A phenylalanine on a loop of the target, a cupin from Oceanobacillus, lay among aromatic side chains of the 117-residue nanobody from which this series of mutants was made. All structures and verdicts on binding were computed, and none was checked by experiment.

Target sequence: MKIISFEKEYGAFIDTKTTKFTSNRILMDANEIRMGYMYLGNDDKIPFHEALADQLFMIVSGEGWVCGEDENRISLSSGKAAFWKKGEFHAAGTDSQMSALVIEGKNLNSQKVPVLKNVITSY

Starting nanobody: QLQLVESGGGLVQAGGSLRLSCTASGSAYAMGWFRQGPGKEREFVAYINVDSGTTYYADSVKGRFTISRDNAKNTLYLQMNSLKSEDTAVYYCAAITGGPFFGWNVWGKGTRVTVSS

Predicted structure:
Amino acid sequence: MKIISFEKEYGAFIDTKTTKFTSNRILMDANEIRMGYMYLGNDDKIPFHEALADQLFMIVSGEGWVCGEDENRISLSSGKAAFWKKGEFHAAGTDSQMSALVIEGKNLNSQKVPVLKNVITSY
Amino acid sequence: QLQLVESGGGLVQAGGSLRLSCTASGSAYAMGWFRQGPGKEREFVAYINVDSGTTYYADSVKGRFTISRDNAKNTLYLQMNSLKSEDTAVYYCAAITGGPFFGWNVWGKGTRVTVSS
């Protein structure tokens, strides 16, 4: 399991004559991608199971926890994501509320998913 | 929609054995067993990948419980040996059939196991 940041401080600052913003590129030139937006609240969880594809679990709002195969929960909040490779056992949940953007696909890498360069911790 | 029907629950003495069955009405990517003891959260017990046959067990049941599947009968089994009073629970069959990021999206109604001293 890897912890990824998509917070503003990890983004590229774009400043032109007509355009000014900070950006984290999430998905580029990928095929066979599945994406979903999930809402969890009131002790909701995604129970422990095997990742059937590479998965990026991006917390967009709120706070929750994630774990890998050791089942040790890592607290995360908005702007952080978990990345699991195909075959990794994992779970996620929250004691309050969170929403997450989930991206799954075959052989996800930093070329297809540039935000994967922003690794904070590897487990 | 895939349906899961558990059977084989009952009353058993500590140290005894019991086999649970779960008949599936269709295909899944993975199957497993969960349990919920009195006043406890539902907890993971065992996992099997339908295609690879890869298995995974909770530490509390490792070496005592065996998950298996009969592909021809579309039936999942849980062989429970050396049963303890803490194994008393409602046991749920579960499956992964939807998109990969939804996880356990099909559940049985459960079968009760009571382990007496």

With each chain numbered sequentially, not by an antibody scheme, that phenylalanine was the target's Phe48. It belonged to a stretch from Pro47 to Glu50 that the binder contacted throughout, while the binder's Phe101 lay against the target's strands around Gly36 and Val102.

The first mutant, Y47W, replaced a binder tyrosine that hydrogen-bonded to the target's Glu50 and packed against Glu50 and Phe89. In the prediction it looked like a worse binder than the parent sequence. It had no reliable pose from which to read contacts, but the larger indole may have been hard to accommodate.

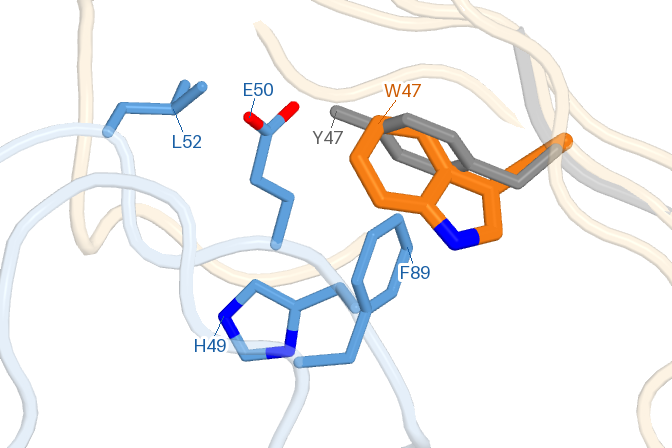
Y47W laid onto the parent's pose, with the old side chain gray, the new one orange, and target residues His49, Glu50, Leu52 and Phe89 blue. Each close-up shows one of several predicted models, with close polar atoms joined by dashes; the description keeps to bonds found in a majority of the models.

Y29F/Y56I/G103Y changed the binder's Tyr29, which rested on the target's Leu52, Tyr56, which lay against Phe48 and Phe89, and Gly103, which grazed His49. Binding was expected to decrease relative to the parent sequence. The complex could not be modelled confidently, and no single change could be blamed.

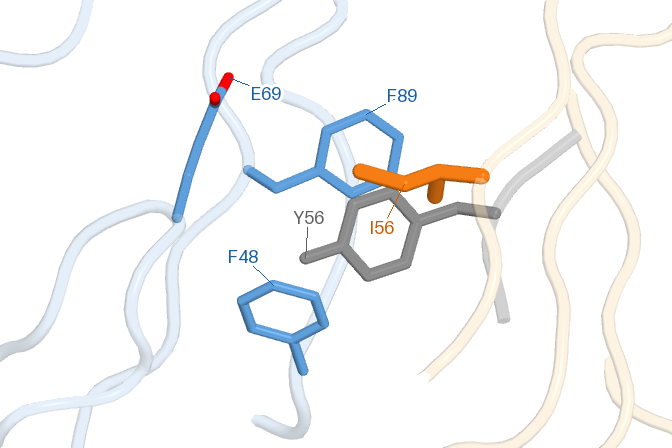
Y56I beside the target's Phe48, Glu69 and Phe89.

N49D put a carboxylate in place of the binder amide that hydrogen-bonded to the target's Glu50. All told, this mutant was predicted to bind more weakly than the parent sequence. Its placement was uncertain, but aspartate lacks asparagine's side-chain donor and would probably repel the glutamate.

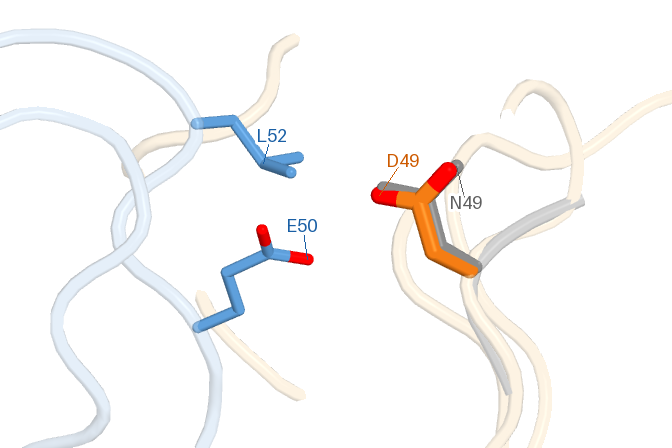
N49D laid onto the parent's pose, near the target's Glu50 and Leu52.

Y56V removed the binder ring that sat against the target's Phe48 and Phe89. In predicted binding, the advantage went to the parent sequence. No dependable pose emerged; a short, branched valine plausibly could not reach far enough to cover those phenylalanines.

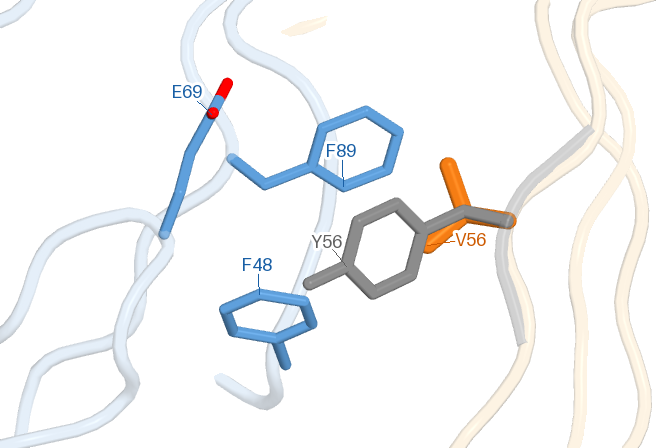
Y56V laid onto the parent's pose, with the target's Phe48, Glu69 and Phe89.

Y47T returned to the binder tyrosine that met the target's Glu50 and Phe89, keeping a hydroxyl on a much shorter side chain. As modelled, it looked a poorer binder than the parent sequence. Its contacts were unresolved, though threonine may have given up the tyrosine's interactions with nothing elsewhere to compensate.

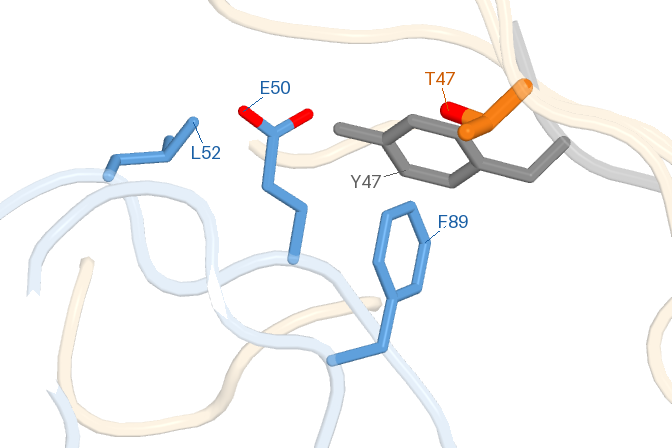
Y47T with the target's Glu50, Leu52 and Phe89.

Y56L/I96V/F101L altered the binder's Tyr56, on the target's Phe48 and Phe89, and its Ile96, on His49. It also replaced Phe101, which packed against the target's Arg34, Met35, Gly36, Val102 and Glu104 and made a backbone hydrogen bond to Glu104. Binding was expected to fall below that of the parent sequence. There was no trustworthy pose, but each change shrank a side chain, so the combination may have loosened the packing.

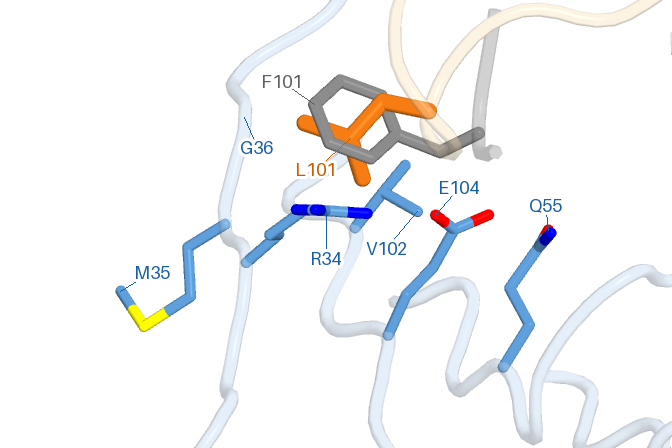
F101L among the target's Arg34, Met35, Gly36, Val102 and Glu104.

Y29L/N49D/F101I changed the binder residues facing the target's Leu52, Glu50 and the strand surface around Val102, respectively. Overall, the mutant was computed to bind less tightly than the parent sequence. It took up no convincing position. N49D had been unfavorable alone and might have sufficed here, leaving the other changes unjudged.

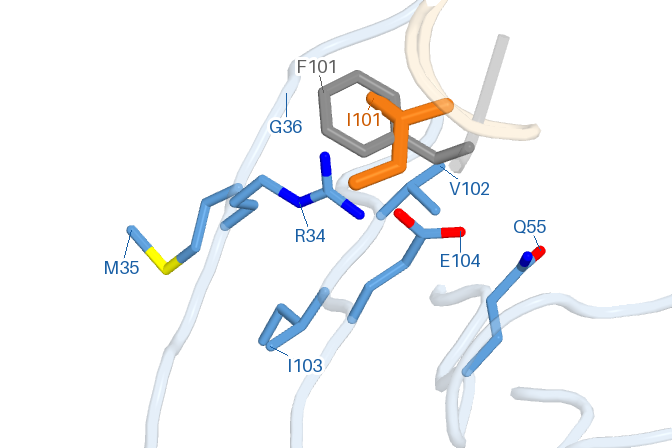
F101I with the target's Arg34, Gly36, Val102 and Glu104.

In Y29N/Y47V/F101Y, the binder exchanged the tyrosines lying on the target's Leu52 and on Glu50 and Phe89, and added a hydroxyl to the ring beside Gly36 and Val102. The computed binding comparison favored the parent sequence. Without a secure pose, I could not separate the loss of the rings from the added hydroxyl.

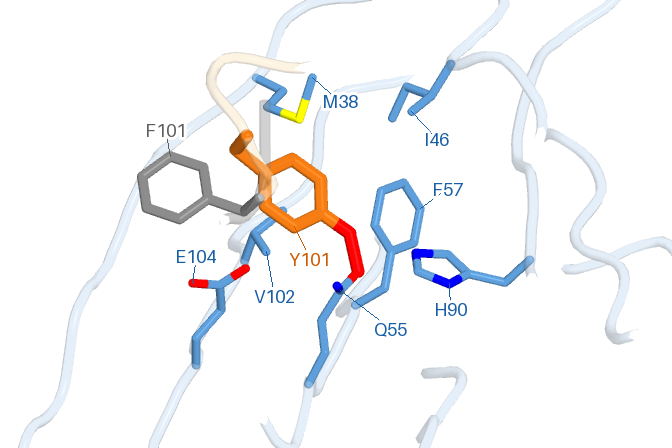
F101Y with the target's Met38, Gln55, Phe57, Val102 and Glu104.

F101M swapped the binder ring on the target's strands for a flexible thioether. In the prediction it looked neither a better nor a worse binder than the parent sequence, which was retained. Methionine lost the contact with the target's Gly36 but still met Arg34, Met35, Val102 and Glu104, and the backbone hydrogen bond to Glu104 survived. A long hydrophobic side chain apparently served without being aromatic.

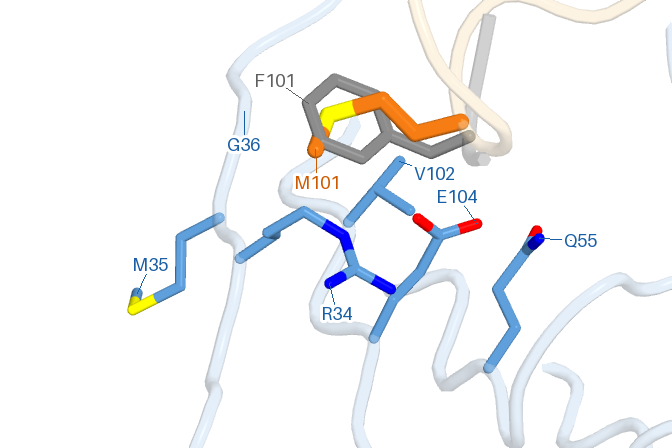
F101M beside the target's Arg34, Met35, Gly36, Val102 and Glu104.

Y29D/A30L/D51E changed the binder's Tyr29, on the target's Leu52, together with its Ala30 and Asp51, which had no consistent partner. Binding was expected to drop relative to the parent sequence. The geometry was left uncertain. A charge beside leucine could have been costly, although that change was not tested alone.

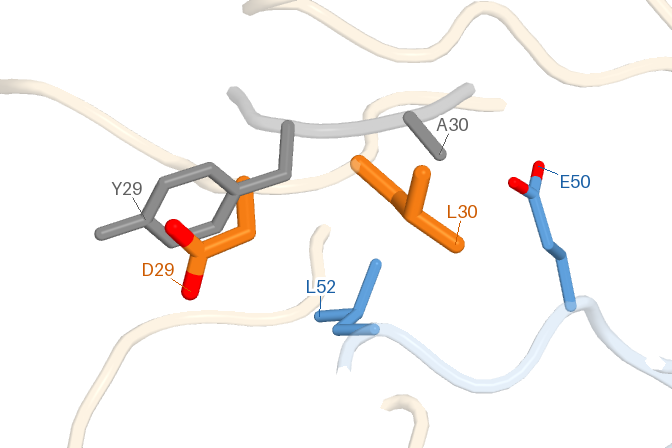
A30L and Y29D near the target's Glu50 and Leu52.

S52G/T97D/F101L combined changes at the binder's Ser52 and Thr97, neither in steady contact with the target, with leucine in place of the ring against the target's strands. On balance, predicted binding was weaker than for the parent sequence. No reliable pose was available to explain it. Both mutants containing F101L had now fared worse, but neither isolated it.

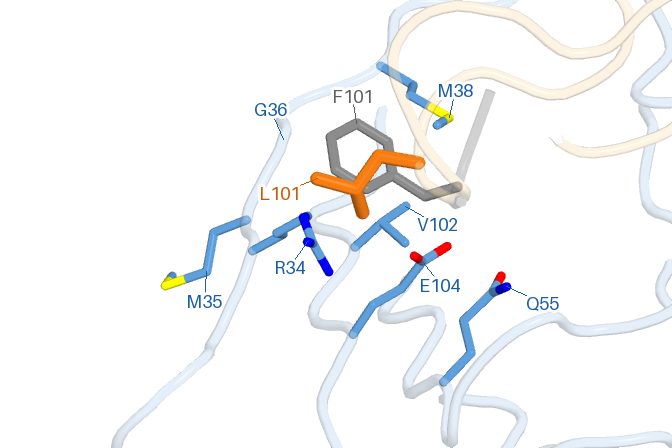
F101L with the target's Arg34, Gly36, Met38, Val102 and Glu104.

I96L moved the branch point of the binder side chain that leaned on the target's His49. On predicted binding, the parent sequence came out ahead. The mutant could not be placed with confidence, but since the two side chains are isomers, shape or backbone preference probably mattered more than size.

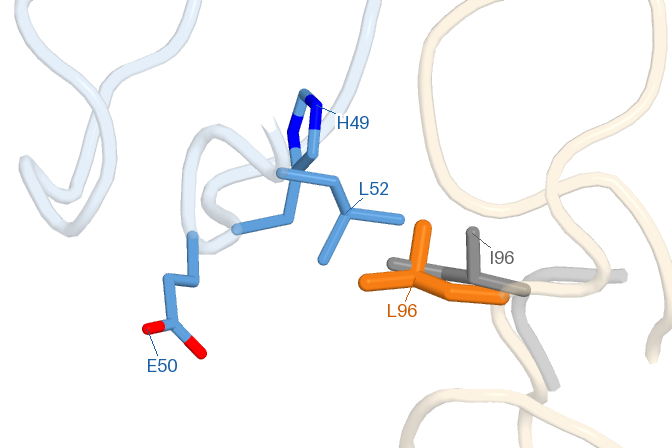
I96L near the target's His49, Glu50 and Leu52.

W104Q replaced the binder tryptophan that packed against the target's Pro47 and His49 and hydrogen-bonded to the backbone of Phe48. As computed, it appeared a worse binder than the parent sequence. Its pose was unsettled. Glutamine can donate a hydrogen bond, but presumably could not supply the broad ring face that suits proline and histidine.

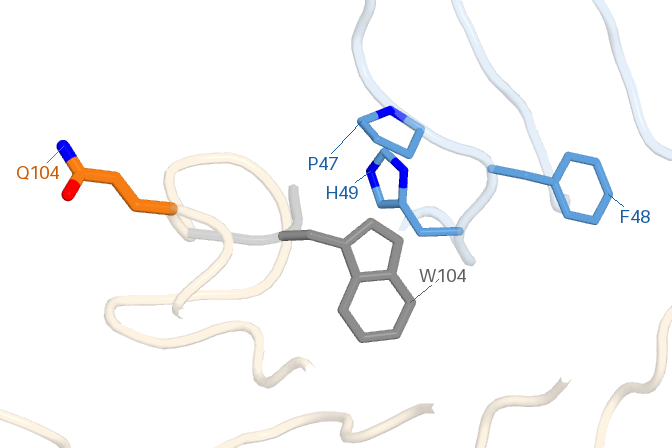
W104Q laid onto the parent's pose, beside the target's Pro47, Phe48 and His49.

W104Y put tyrosine in place of the same tryptophan, against the target's Pro47 to His49. Binding was expected to increase greatly, and this mutant became the parent sequence. The binder's Tyr104 kept the packing on Pro47 and His49 and the hydrogen bond to the Phe48 backbone, and also packed against Phe48 itself. The smaller ring seemed to fit this stretch better while still offering a donor.

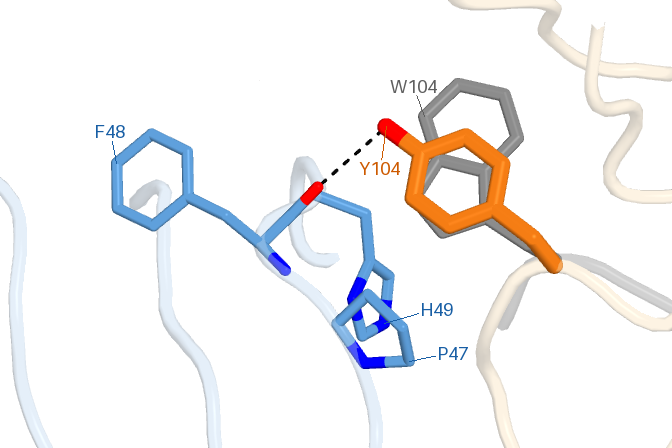
W104Y beside the target's Pro47, Phe48 and His49.

G103I, made on top of W104Y, added a side chain where the binder's glycine only brushed the target's Ile46 and His49. All told, the mutant was predicted to bind more strongly than the parent sequence and was carried forward. Ile103 packed against the target's Ile46. Nearby, the backbone of the binder's Gly99 gained a hydrogen bond to the target's Arg34, while the binder's Phe102 gained packing on Arg34 and a backbone hydrogen bond to His49. I suspect the new hydrophobic contact helped settle the whole loop.

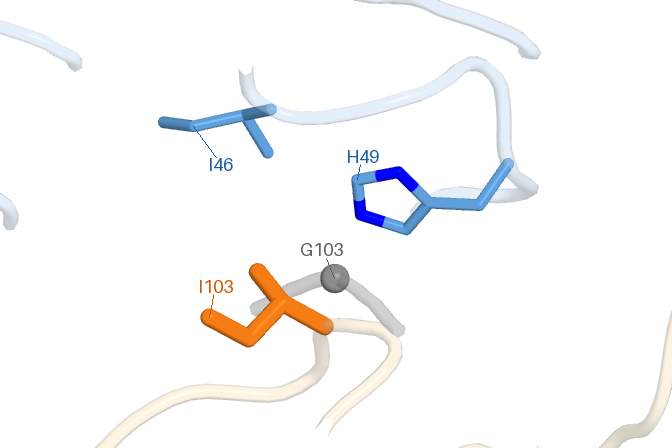
G103I with the target's Ile46 and His49.

Y47A/Y56R/G98D changed the binder's Tyr47, which by then lay against the target's His49, Glu50 and Phe89 and still hydrogen-bonded to Glu50. The binder's Tyr56 covered Phe48 and Phe89 and hydrogen-bonded to the target's Glu69 backbone, and its Gly98 just reached Arg34. In predicted binding the advantage went to the mutant, which replaced the parent sequence.

Arg56 kept the tyrosine's contacts and added a salt bridge to the target's Glu69, Asp98 formed one with Arg34, and Ala47 touched only Phe89. The binder's Phe44 and Ile96 picked up the target's Phe89 and Leu52, respectively, while its Tyr104 lost the Pro47 packing and the hydrogen bond to Phe48. The salt bridges may have outweighed the losses, but no change could be credited individually.

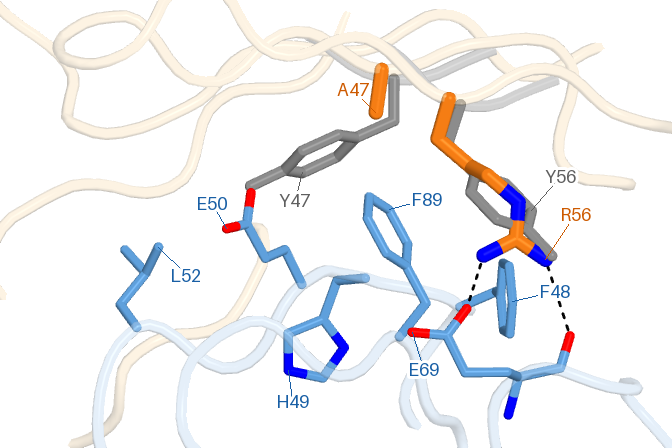
Y56R and Y47A with the target's Phe48, His49, Glu50, Glu69 and Phe89.

The best design overall carried Y47A/Y56R/G98D/G103I/W104Y. Its interface was modelled confidently, and it was predicted to bind far better than the starting nanobody.

Final sequence: QLQLVESGGGLVQAGGSLRLSCTASGSAYAMGWFRQGPGKEREFVAAINVDSGTTRYADSVKGRFTISRDNAKNTLYLQMNSLKSEDTAVYYCAAITDGPFFIYNVWGKGTRVTVSS

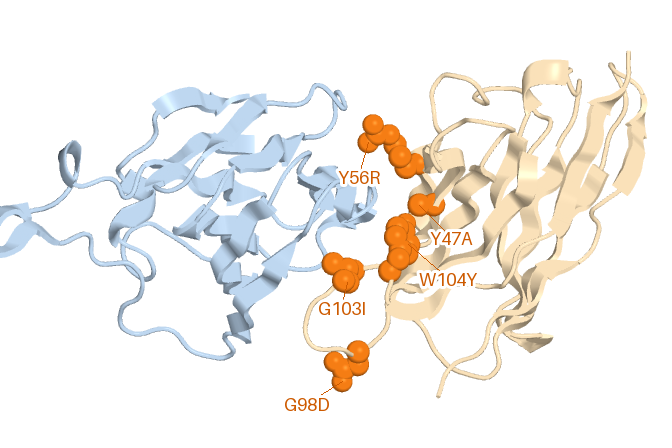
The whole final complex, with the target pale blue, the binder pale orange, and side chains that differ from the start as orange spheres.

The predictions favored a binder that covered the target's Ile46 to His49 with well-fitting aromatic and aliphatic side chains. The clearest preferences were tyrosine over tryptophan at binder position 104, isoleucine over glycine at 103, and isoleucine over leucine at 96. Position 101 accepted phenylalanine or methionine against the target's strands, and in the final model the binder's Phe102 spanned the target's Arg34, Leu52, Ala53 and Glu104.

Around that packing, the predictions favored complementary polar groups: a neutral donor at binder position 49 for the target's Glu50 and, as a set with Ala47, a long, basic Arg56 reaching across Phe48 and Phe89 to Glu69 and an acidic Asp98 facing Arg34. The salt bridge from the binder's Glu41 to the target's Lys45 remained but was never varied. The choices to avoid, as modelled, were aspartate at 49, valine at 56, leucine at 96, glutamine at 104, and tryptophan or threonine as lone changes at 47.